# Designing a minibinder against a Eubacteriales transcriptional regulator

The target was a transcriptional regulator from Eubacteriales, or possibly one domain of it.

Target sequence: MSEYLTEWFQGFEKGINSLDQKAKESFFYSCGRNCVEIGVKKVYEELYIDSGKKLDTFFLRLNEMKTVGGEIVNPGKVYDITFSHCVCELHRQGYIHSDCICECSRQSIIHVMKSLEPELQMQVDKISTVLGGGKECRFRISIEEDA

Starting binder: GSRRRRRRRQRRILRFVKSFFQNSLRSLIRLLRELRRQHDGSDADDRNIAAIKRLIRRVRRFEKHVDRLLKEIDQ

Folding the sequences together gives this model.
Amino acid sequence: MSEYLTEWFQGFEKGINSLDQKAKESFFYSCGRNCVEIGVKKVYEELYIDSGKKLDTFFLRLNEMKTVGGEIVNPGKVYDITFSHCVCELHRQGYIHSDCICECSRQSIIHVMKSLEPELQMQVDKISTVLGGGKECRFRISIEEDA
Amino acid sequence: GSRRRRRRRQRRILRFVKSFFQNSLRSLIRLLRELRRQHDGSDADDRNIAAIKRLIRRVRRFEKHVDRLLKEIDQ
């Protein structure tokens, strides 16, 4: 069972990786948006409101959740969001072994942050993933000061 | 017991995979439409369009295979 699905996902990953970066981002934008709109976006929105709409407080309060963590790298400017283990069902079932799909997670984070602060200019970078061999999944959010 | 539990787990996993391919197919079709509308004339756009068409065919074939596996589990 898993060997068949692993082969399928390997071919899918190869196909996606043959696209240029802009096309890959466009594809995963829909996946990331759909994933968070099912439910988890509202959880983050409520936490942000309860944090007084302050990013520093919001990221520290992520640590109150069970599988998510937050870290202030540079107050008001740079933050990390962490996941203590891979939450992707495809990985948990053994079907994927590269972090190609983690672009979906990066796009999900972008979507959530824009929902919290629609005018915010930001960059989200993939720092580490469990699929890529890291101990945890870590994404870095950098606030851009001026357009 | 354990055989019935394994079947339920396999069915759940296959339904999740099917949903992933259905969502992927919708995203690929949308992306293909967007790339065709963005008229650039470059070889890079042609290569992207061709790759997306291949991905769409691949995803459709895999979804059909998952459907066959789901029917076999329900036997």

All structures and binding outcomes here were computed, and experiments might show something different.

## Phe20→Lys, Leu31→Asn, Glu34→Leu and Ile52→Met

Relative to the starting design, predicted binding deteriorated with Phe20→Lys, Leu31→Asn, Glu34→Leu and Ile52→Met. The candidate could not be placed reliably on the target. The binder's Phe20 had sat among the target's Phe9, Phe12, Leu90 and Ile101, where burying a charged lysine would probably be costly, although the other changes may have contributed.

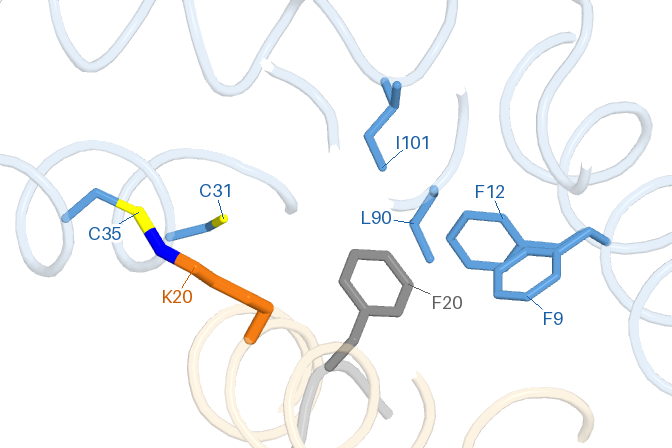
Phe20→Lys near the target's Phe9, Phe12, Leu90 and Ile101, with the old side chain gray, the new one orange and target residues blue. In every panel, a dashed line is a polar contact in that particular model; the discussion ignores those that don't recur across predictions.

## Ile13→Met, Phe16→Tyr and Ile52→Leu

With Ile13→Met, Phe16→Tyr and Ile52→Leu, the binder was predicted to engage the target less well. No dependable complex emerged to explain why. On the first helix, Ile13 had rested against the target's Gln93 and Tyr95, and Phe16 against its Glu89 and Leu90; on the second, Ile52 had met its Leu19.

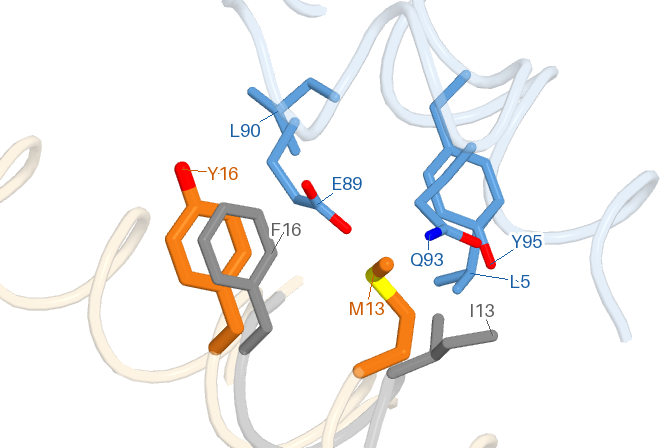
Ile13→Met and Phe16→Tyr beside the target's Glu89, Leu90, Gln93 and Tyr95.

## Leu14→Tyr, Asn48→Tyr, Phe62→Ile and His65→Phe

Leu14→Tyr, Asn48→Tyr, Phe62→Ile and His65→Phe produced weaker predicted binding. The binder's position became uncertain. Its Asn48 had hydrogen-bonded to both backbone and side chain of the target's Asp20, an arrangement a long aromatic residue would struggle to copy. Contacts with the target's Met1 and Trp8, from Leu14 and Phe62 respectively, were also at stake.

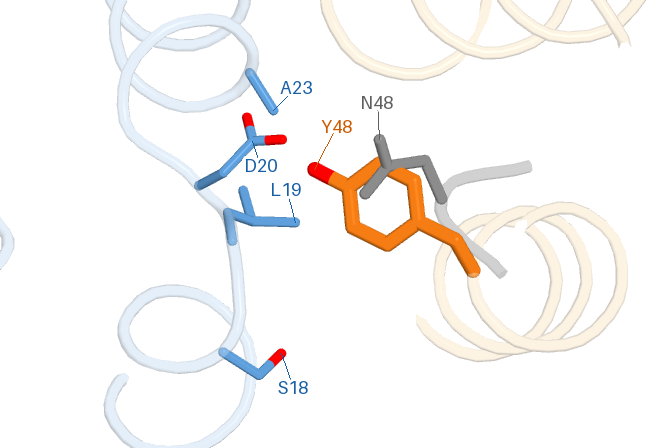
Asn48→Tyr beside the target's Leu19, Asp20 and Ala23.

## Arg9→Ser, Ile13→Trp, Ser24→Ile and Val66→Leu

Together, Arg9→Ser, Ile13→Trp, Ser24→Ile and Val66→Leu disfavored binding in the model. No trustworthy arrangement was found. Serine was probably too short to keep the hydrogen bond from the binder's Arg9 to the target's Gln93. The larger residues at 13 and 24 may also have crowded the interface, the latter against the target's Phe12 and Phe27.

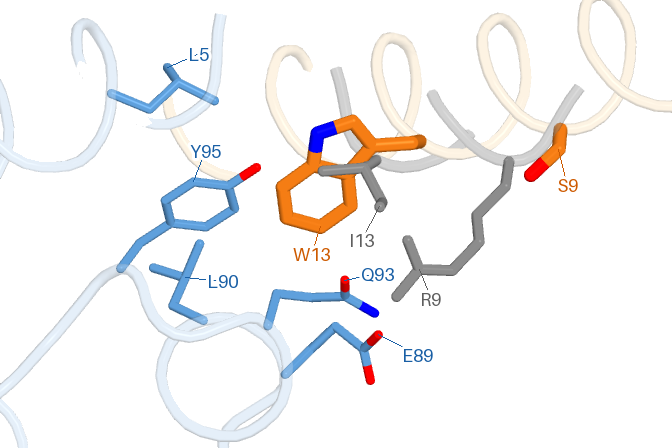
Ile13→Trp and Arg9→Ser near the target's Glu89, Gln93 and Tyr95.

## Arg12→His, Leu31→Ile and Leu69→Met

For the Arg12→His, Leu31→Ile and Leu69→Met candidate, predicted affinity declined. Its placement was unresolved. The binder's Arg12 had formed a salt bridge with the target's Glu89, which a shorter, mostly neutral histidine would be unlikely to maintain. Leu31 had touched the target's Ala23, while Leu69 had only grazed its Met1.

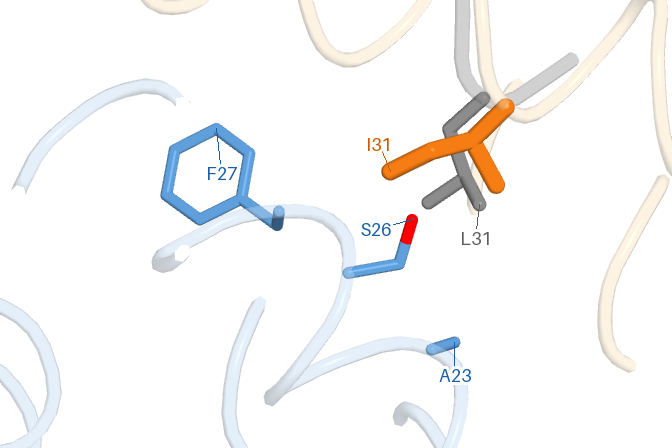
Leu31→Ile beside the target's Ala23, Ser26 and Phe27.

## Val17→Arg, Phe20→Met and Leu55→Ser

Computed binding fell with Val17→Arg, Phe20→Met and Leu55→Ser. No credible complex remained, and any of the changes could have weakened the hydrophobic center. Arginine put a charge where valine had met the target's Phe9, methionine removed the ring at 20, and serine replaced a leucine that had covered the target's Phe12, Gly15 and Ile16.

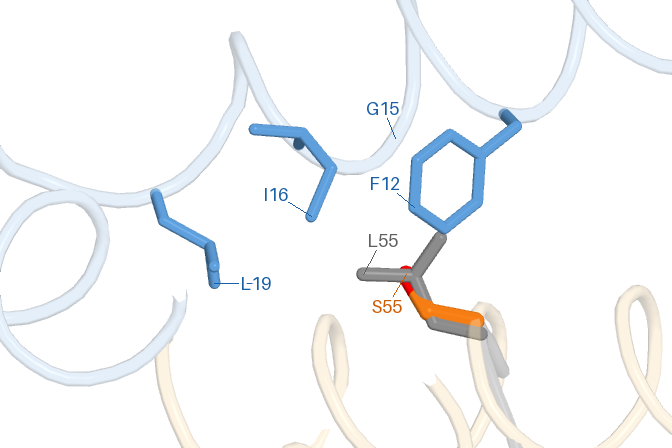
Leu55→Ser, laid onto the earlier design's pose, beside the target's Phe12, Gly15, Ile16 and Leu19.

## Phe16→Ile, Val59→Thr, Phe62→Ala and His65→Tyr

Once the binder took on Phe16→Ile, Val59→Thr, Phe62→Ala and His65→Tyr, its predicted engagement was greatly enhanced. This candidate became the working design.

The binder's Ile16 kept phenylalanine's contact with the target's Leu90 and exchanged Glu89 for Cys86. On the second helix, Thr59 met the target's Trp8 where valine had met Phe12, and Ala62 still touched Trp8 despite losing the ring. His65 had made no lasting contact, whereas Tyr65 hydrogen-bonded to the target's Ser2 and lay against its Tyr4 and Leu5.

Elsewhere, the binder's Phe20 gained the target's Trp8, Phe21 reached its Leu5, and Ser27 bonded to its Cys31 backbone, while contacts with the target's Met1 and Tyr95, and that of Phe20 with Leu90, lapsed. Less bulk at 62 may have let the binder settle around Trp8 as tyrosine anchored the helix, but no change was tested alone.

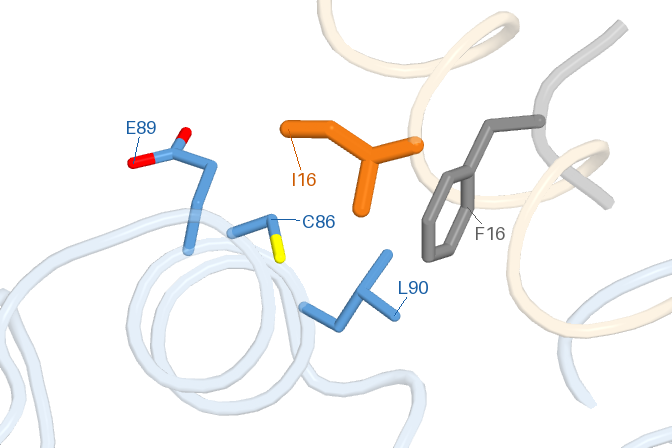
Phe16→Ile beside the target's Cys86, Glu89 and Leu90.

## Ile16→Tyr, Arg47→Ile, Asn48→Asp and Ile52→Leu

Ile16→Tyr, Arg47→Ile, Asn48→Asp and Ile52→Leu gave much weaker predicted binding than the working design. The binder shifted, and its Tyr16 met the target's Glu89 and Leu90 but not Cys86. Asp48 lost the hydrogen bonds to the target's Asp20, plausibly through repulsion between carboxylates. Leu52 no longer reached the target's Leu19, and position 47 remained out of contact.

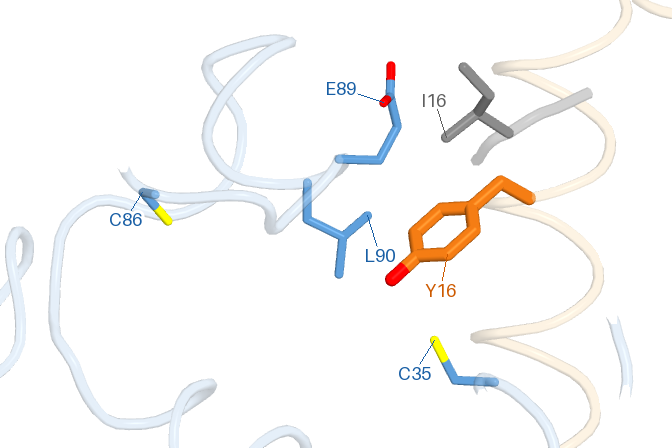
Ile16→Tyr near the target's Cys35, Cys86, Glu89 and Leu90.

## Phe20→Tyr, Leu55→Gln and Val66→Thr

The combination of Phe20→Tyr, Leu55→Gln and Val66→Thr strongly disfavored predicted binding. The model could not settle on a complex. Each change brought a polar group to a nonpolar contact: position 20 in the target's aromatic pocket, 55 over its Phe12 and Ile16, and 66 against its Leu5. Shedding water from those groups may have gone uncompensated.

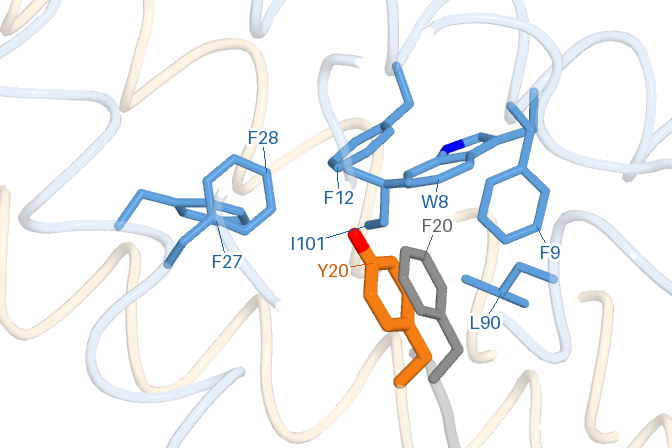
Phe20→Tyr among the target's Trp8, Phe9, Phe12, Leu90 and Ile101.

## Ile16→Ser, Phe21→Tyr, Leu55→Lys and Arg58→Lys

For the candidate carrying Ile16→Ser, Phe21→Tyr, Leu55→Lys and Arg58→Lys, computed affinity dropped sharply. Its docking was unreliable. Serine at 16 and lysine at 55 probably compromised hydrophobic contacts on both binder helices. Arg58 had lain along the target's Trp8 and Gly11 and hydrogen-bonded to the Trp8 backbone; lysine kept the charge but lacked the flat guanidinium group.

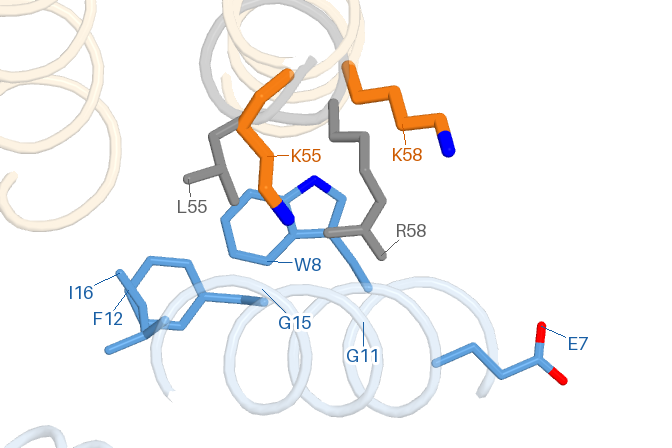
Arg58→Lys and Leu55→Lys near the target's Trp8, Gly11, Phe12, Gly15 and Ile16.

## Phe20→Pro, Ala51→Phe, Ile52→Leu and Ala62→Gly

Against the working design, predicted binding deteriorated severely with Phe20→Pro, Ala51→Phe, Ile52→Leu and Ala62→Gly. No convincing placement survived. Proline removed the binder's central ring and probably disrupted the first helix, while glycine may have loosened the second beside the target's Trp8. Phe51 added bulk where alanine had skimmed the target's Ser18 and Leu19.

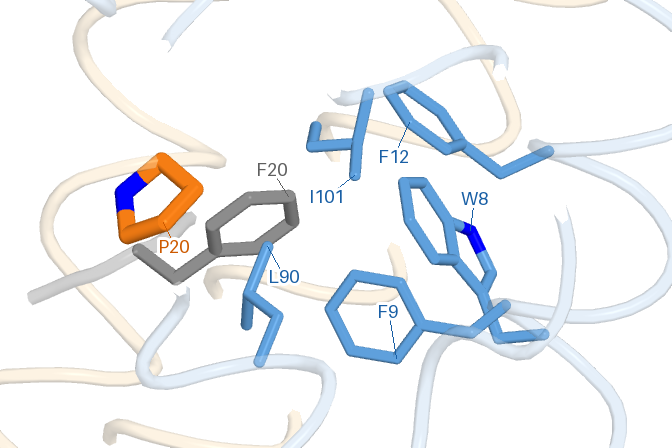
Phe20→Pro among the target's Trp8, Phe9, Phe12, Leu90 and Ile101.

## Ser27→Asp, Arg61→Ile and Tyr65→Lys

With Ser27→Asp, Arg61→Ile and Tyr65→Lys, engagement was expected to be impaired. The binder's Ser27 had nestled against the target's Phe27, Ser30 and Cys31, hydrogen-bonding to the Cys31 backbone and Asn34. Aspartate kept only Phe27, perhaps because it cannot ordinarily donate a hydrogen bond. Lys65 retained the target's Tyr4 but lost Ser2 and Leu5, while position 61 stayed peripheral.

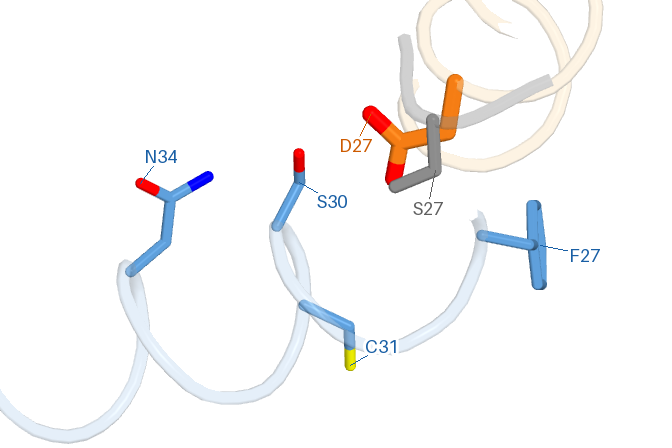
Ser27→Asp beside the target's Phe27, Ser30, Cys31 and Asn34.

## Asn23→Tyr, Leu55→Met and Thr59→Ile

Asn23→Tyr, Leu55→Met and Thr59→Ile resulted in weaker modelled binding. The binder's Met55 and Ile59 kept their predecessors' partners. Tyr23 still hydrogen-bonded to the target's Asn34 but lost asparagine's bond to the Cys31 backbone. The binder's Ile16 also left the target's Cys86 and Leu90, and contacts gained nearby apparently did not compensate.

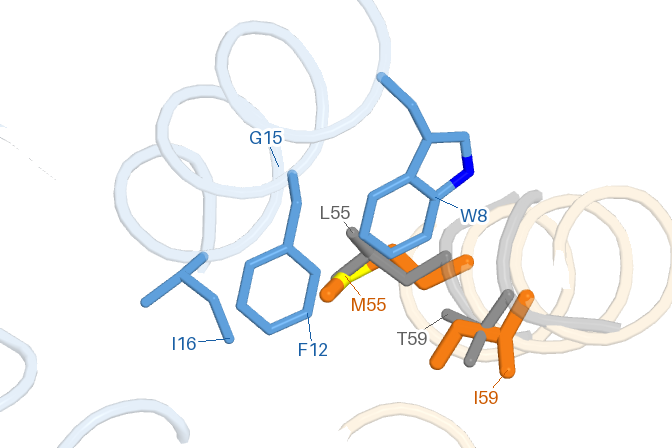
Leu55→Met and Thr59→Ile beside the target's Trp8, Phe12, Gly15 and Ile16.

## Val17→His, Arg26→Ser, Leu28→Met and Ile52→Tyr

In the model, Val17→His, Arg26→Ser, Leu28→Met and Ile52→Tyr weighed heavily against binding. The candidate had no well-defined position. Histidine, like arginine earlier, brought polarity to position 17, where valine had touched the target's Leu5 and Phe9. The changes at 28 and 52 could also have disturbed contacts with the target's Phe27 and Leu19.

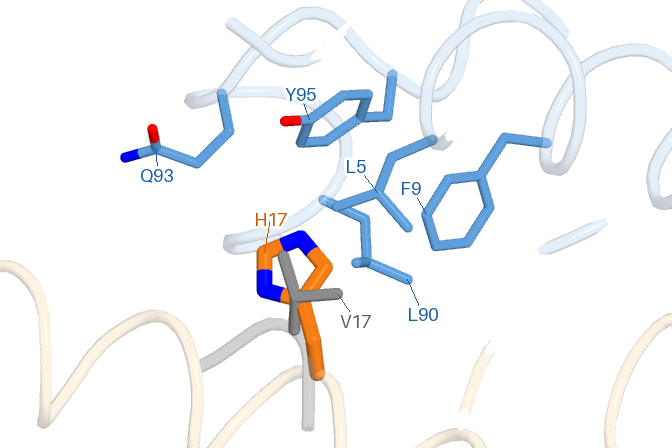
Val17→His near the target's Leu5, Phe9, Leu90 and Tyr95.

## Ile13→Leu, Ile16→Lys, Phe20→Glu and Arg58→Lys

For the Ile13→Leu, Ile16→Lys, Phe20→Glu and Arg58→Lys candidate, predicted affinity declined steeply. No reliable structure of the complex resulted. Charges now replaced both the binder's Ile16, which had met the target's Cys86 and Leu90, and its pocket-filling Phe20. Their burial seemed a likelier cause than the conservative changes at 13 and 58.

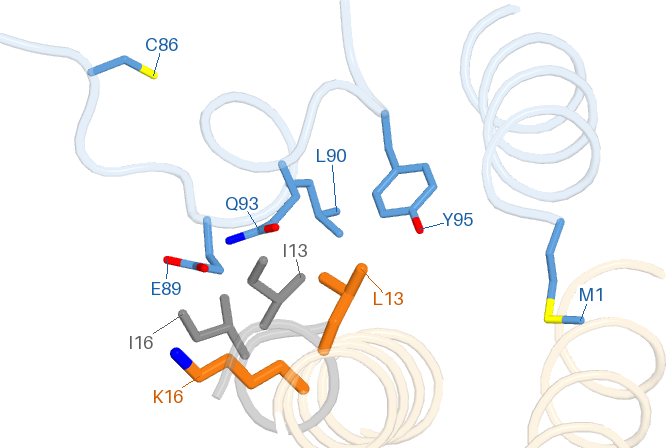
Ile13→Leu and Ile16→Lys near the target's Cys86, Glu89, Leu90 and Gln93.

## Ser24→Met, Leu31→Val, Ala44→Leu and Val66→Leu

Computed binding worsened with Ser24→Met, Leu31→Val, Ala44→Leu and Val66→Leu. Locally, the binder's Met24 added the target's Phe27 and Cys31, Val31 traded Ala23 for Ser26 and Phe27, and Leu44 reached Asp20. However, the binder's Phe20 lost the target's Trp8 and Phe12, Val17 lost Phe9, and Leu66 only brushed Leu5. Added bulk at 24 may have propped the helix away from the pocket.

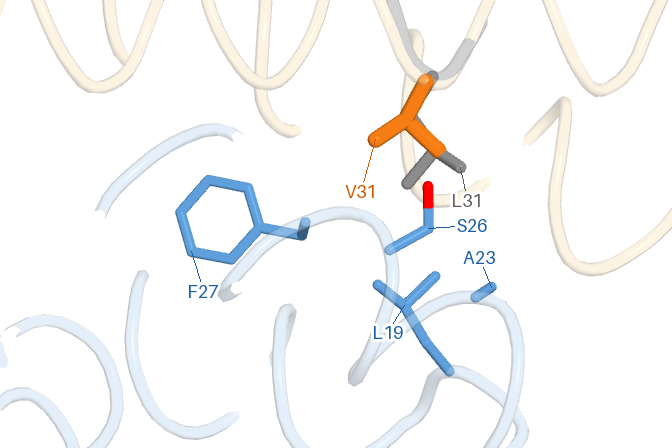
Leu31→Val near the target's Leu19, Ala23, Ser26 and Phe27.

## Val17→Ile, Arg26→Leu and Arg30→Glu

When the binder took on Val17→Ile, Arg26→Leu and Arg30→Glu, predicted engagement was enhanced. This candidate became the working design.

The binder's Arg30 had sat close to the target's like-charged Arg33. Glu30 formed a salt bridge with it instead and hydrogen-bonded to the target's Asn34. Leu26 rested against that asparagine, which Arg26 had only grazed. Ile17, a carbon larger than valine, kept the target's Phe9, gave up Leu5 and reached Leu90 and Tyr95. Charge complementarity and fuller packing both plausibly helped, though their shares could not be separated.

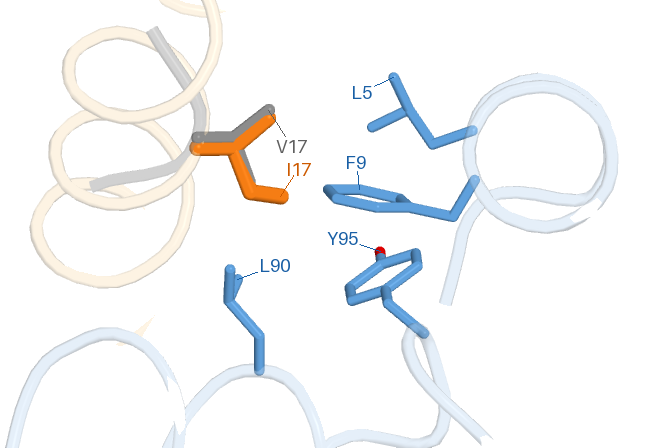
Val17→Ile beside the target's Leu5, Phe9, Leu90 and Tyr95.

## Phe20→Gln, Phe21→Tyr, Ala44→Thr and Leu55→Ile

Phe20→Gln, Phe21→Tyr, Ala44→Thr and Leu55→Ile produced much weaker predicted binding. The binder's Gln20 lost the target's Trp8, Phe9 and Phe12 and scarcely reached Leu90 and Ile101. Tyr21 exchanged the target's Leu5 for Phe9, Ile55 lost the target's Ile16, and Thr44 moved against its Asp20. The underfilled pocket was probably the largest cost.

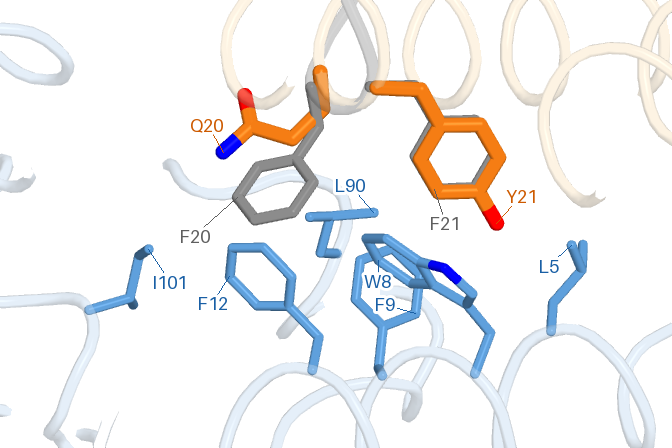
Phe20→Gln and Phe21→Tyr near the target's Leu5, Trp8, Phe9, Phe12 and Leu90.

## The final design and what the target favors

The best design carried Phe16→Ile, Val17→Ile, Arg26→Leu, Arg30→Glu, Val59→Thr, Phe62→Ala and His65→Tyr. It was predicted to bind far better than the start, with a confidently modelled interface.

Final binder: GSRRRRRRRQRRILRIIKSFFQNSLLSLIELLRELRRQHDGSDADDRNIAAIKRLIRRTRRAEKYVDRLLKEIDQ

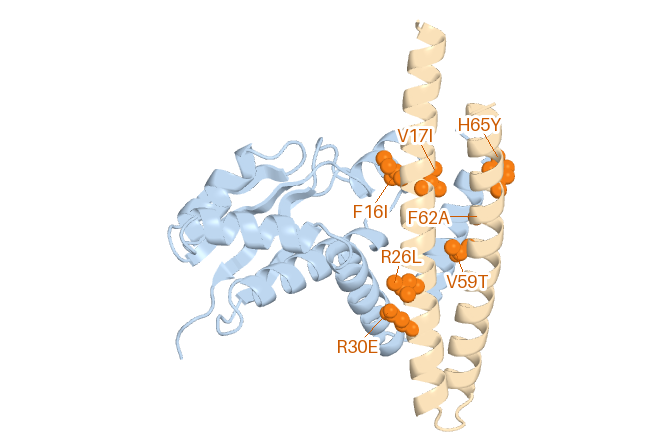
The final complex, with the target pale blue, the binder pale orange and side chains that differ from the start as orange spheres.

The predictions favored a hydrophobic center built on the binder's Phe20, among the target's Trp8, Phe9, Phe12, Leu90 and Ile101. Around it they favored isoleucines at binder positions 16 and 17, phenylalanine at 21, and leucine at 55 over the target's Phe12, Gly15 and Ile16. Toward the end of the second helix, the preferred combination was small residues at 59 and 62 beside the target's Trp8, with tyrosine at 65 reaching its Ser2, Tyr4 and Leu5.

At the rim, the model favored matched polar partners: the binder's Arg12 with the target's Glu89, Glu30 with its Arg33, Asn48 with its Asp20, Arg58 with its Trp8 backbone, and Asn23 and Ser27 with its Cys31 backbone.

Since every candidate combined changes, the warnings for individual positions remain inferences. The predictions argued against replacing the binder's Phe20, putting polar or charged residues at 16, 17 or 55, enlarging the serines at 24 and 27, and setting like charges opposite the target's Asp20 or Arg33.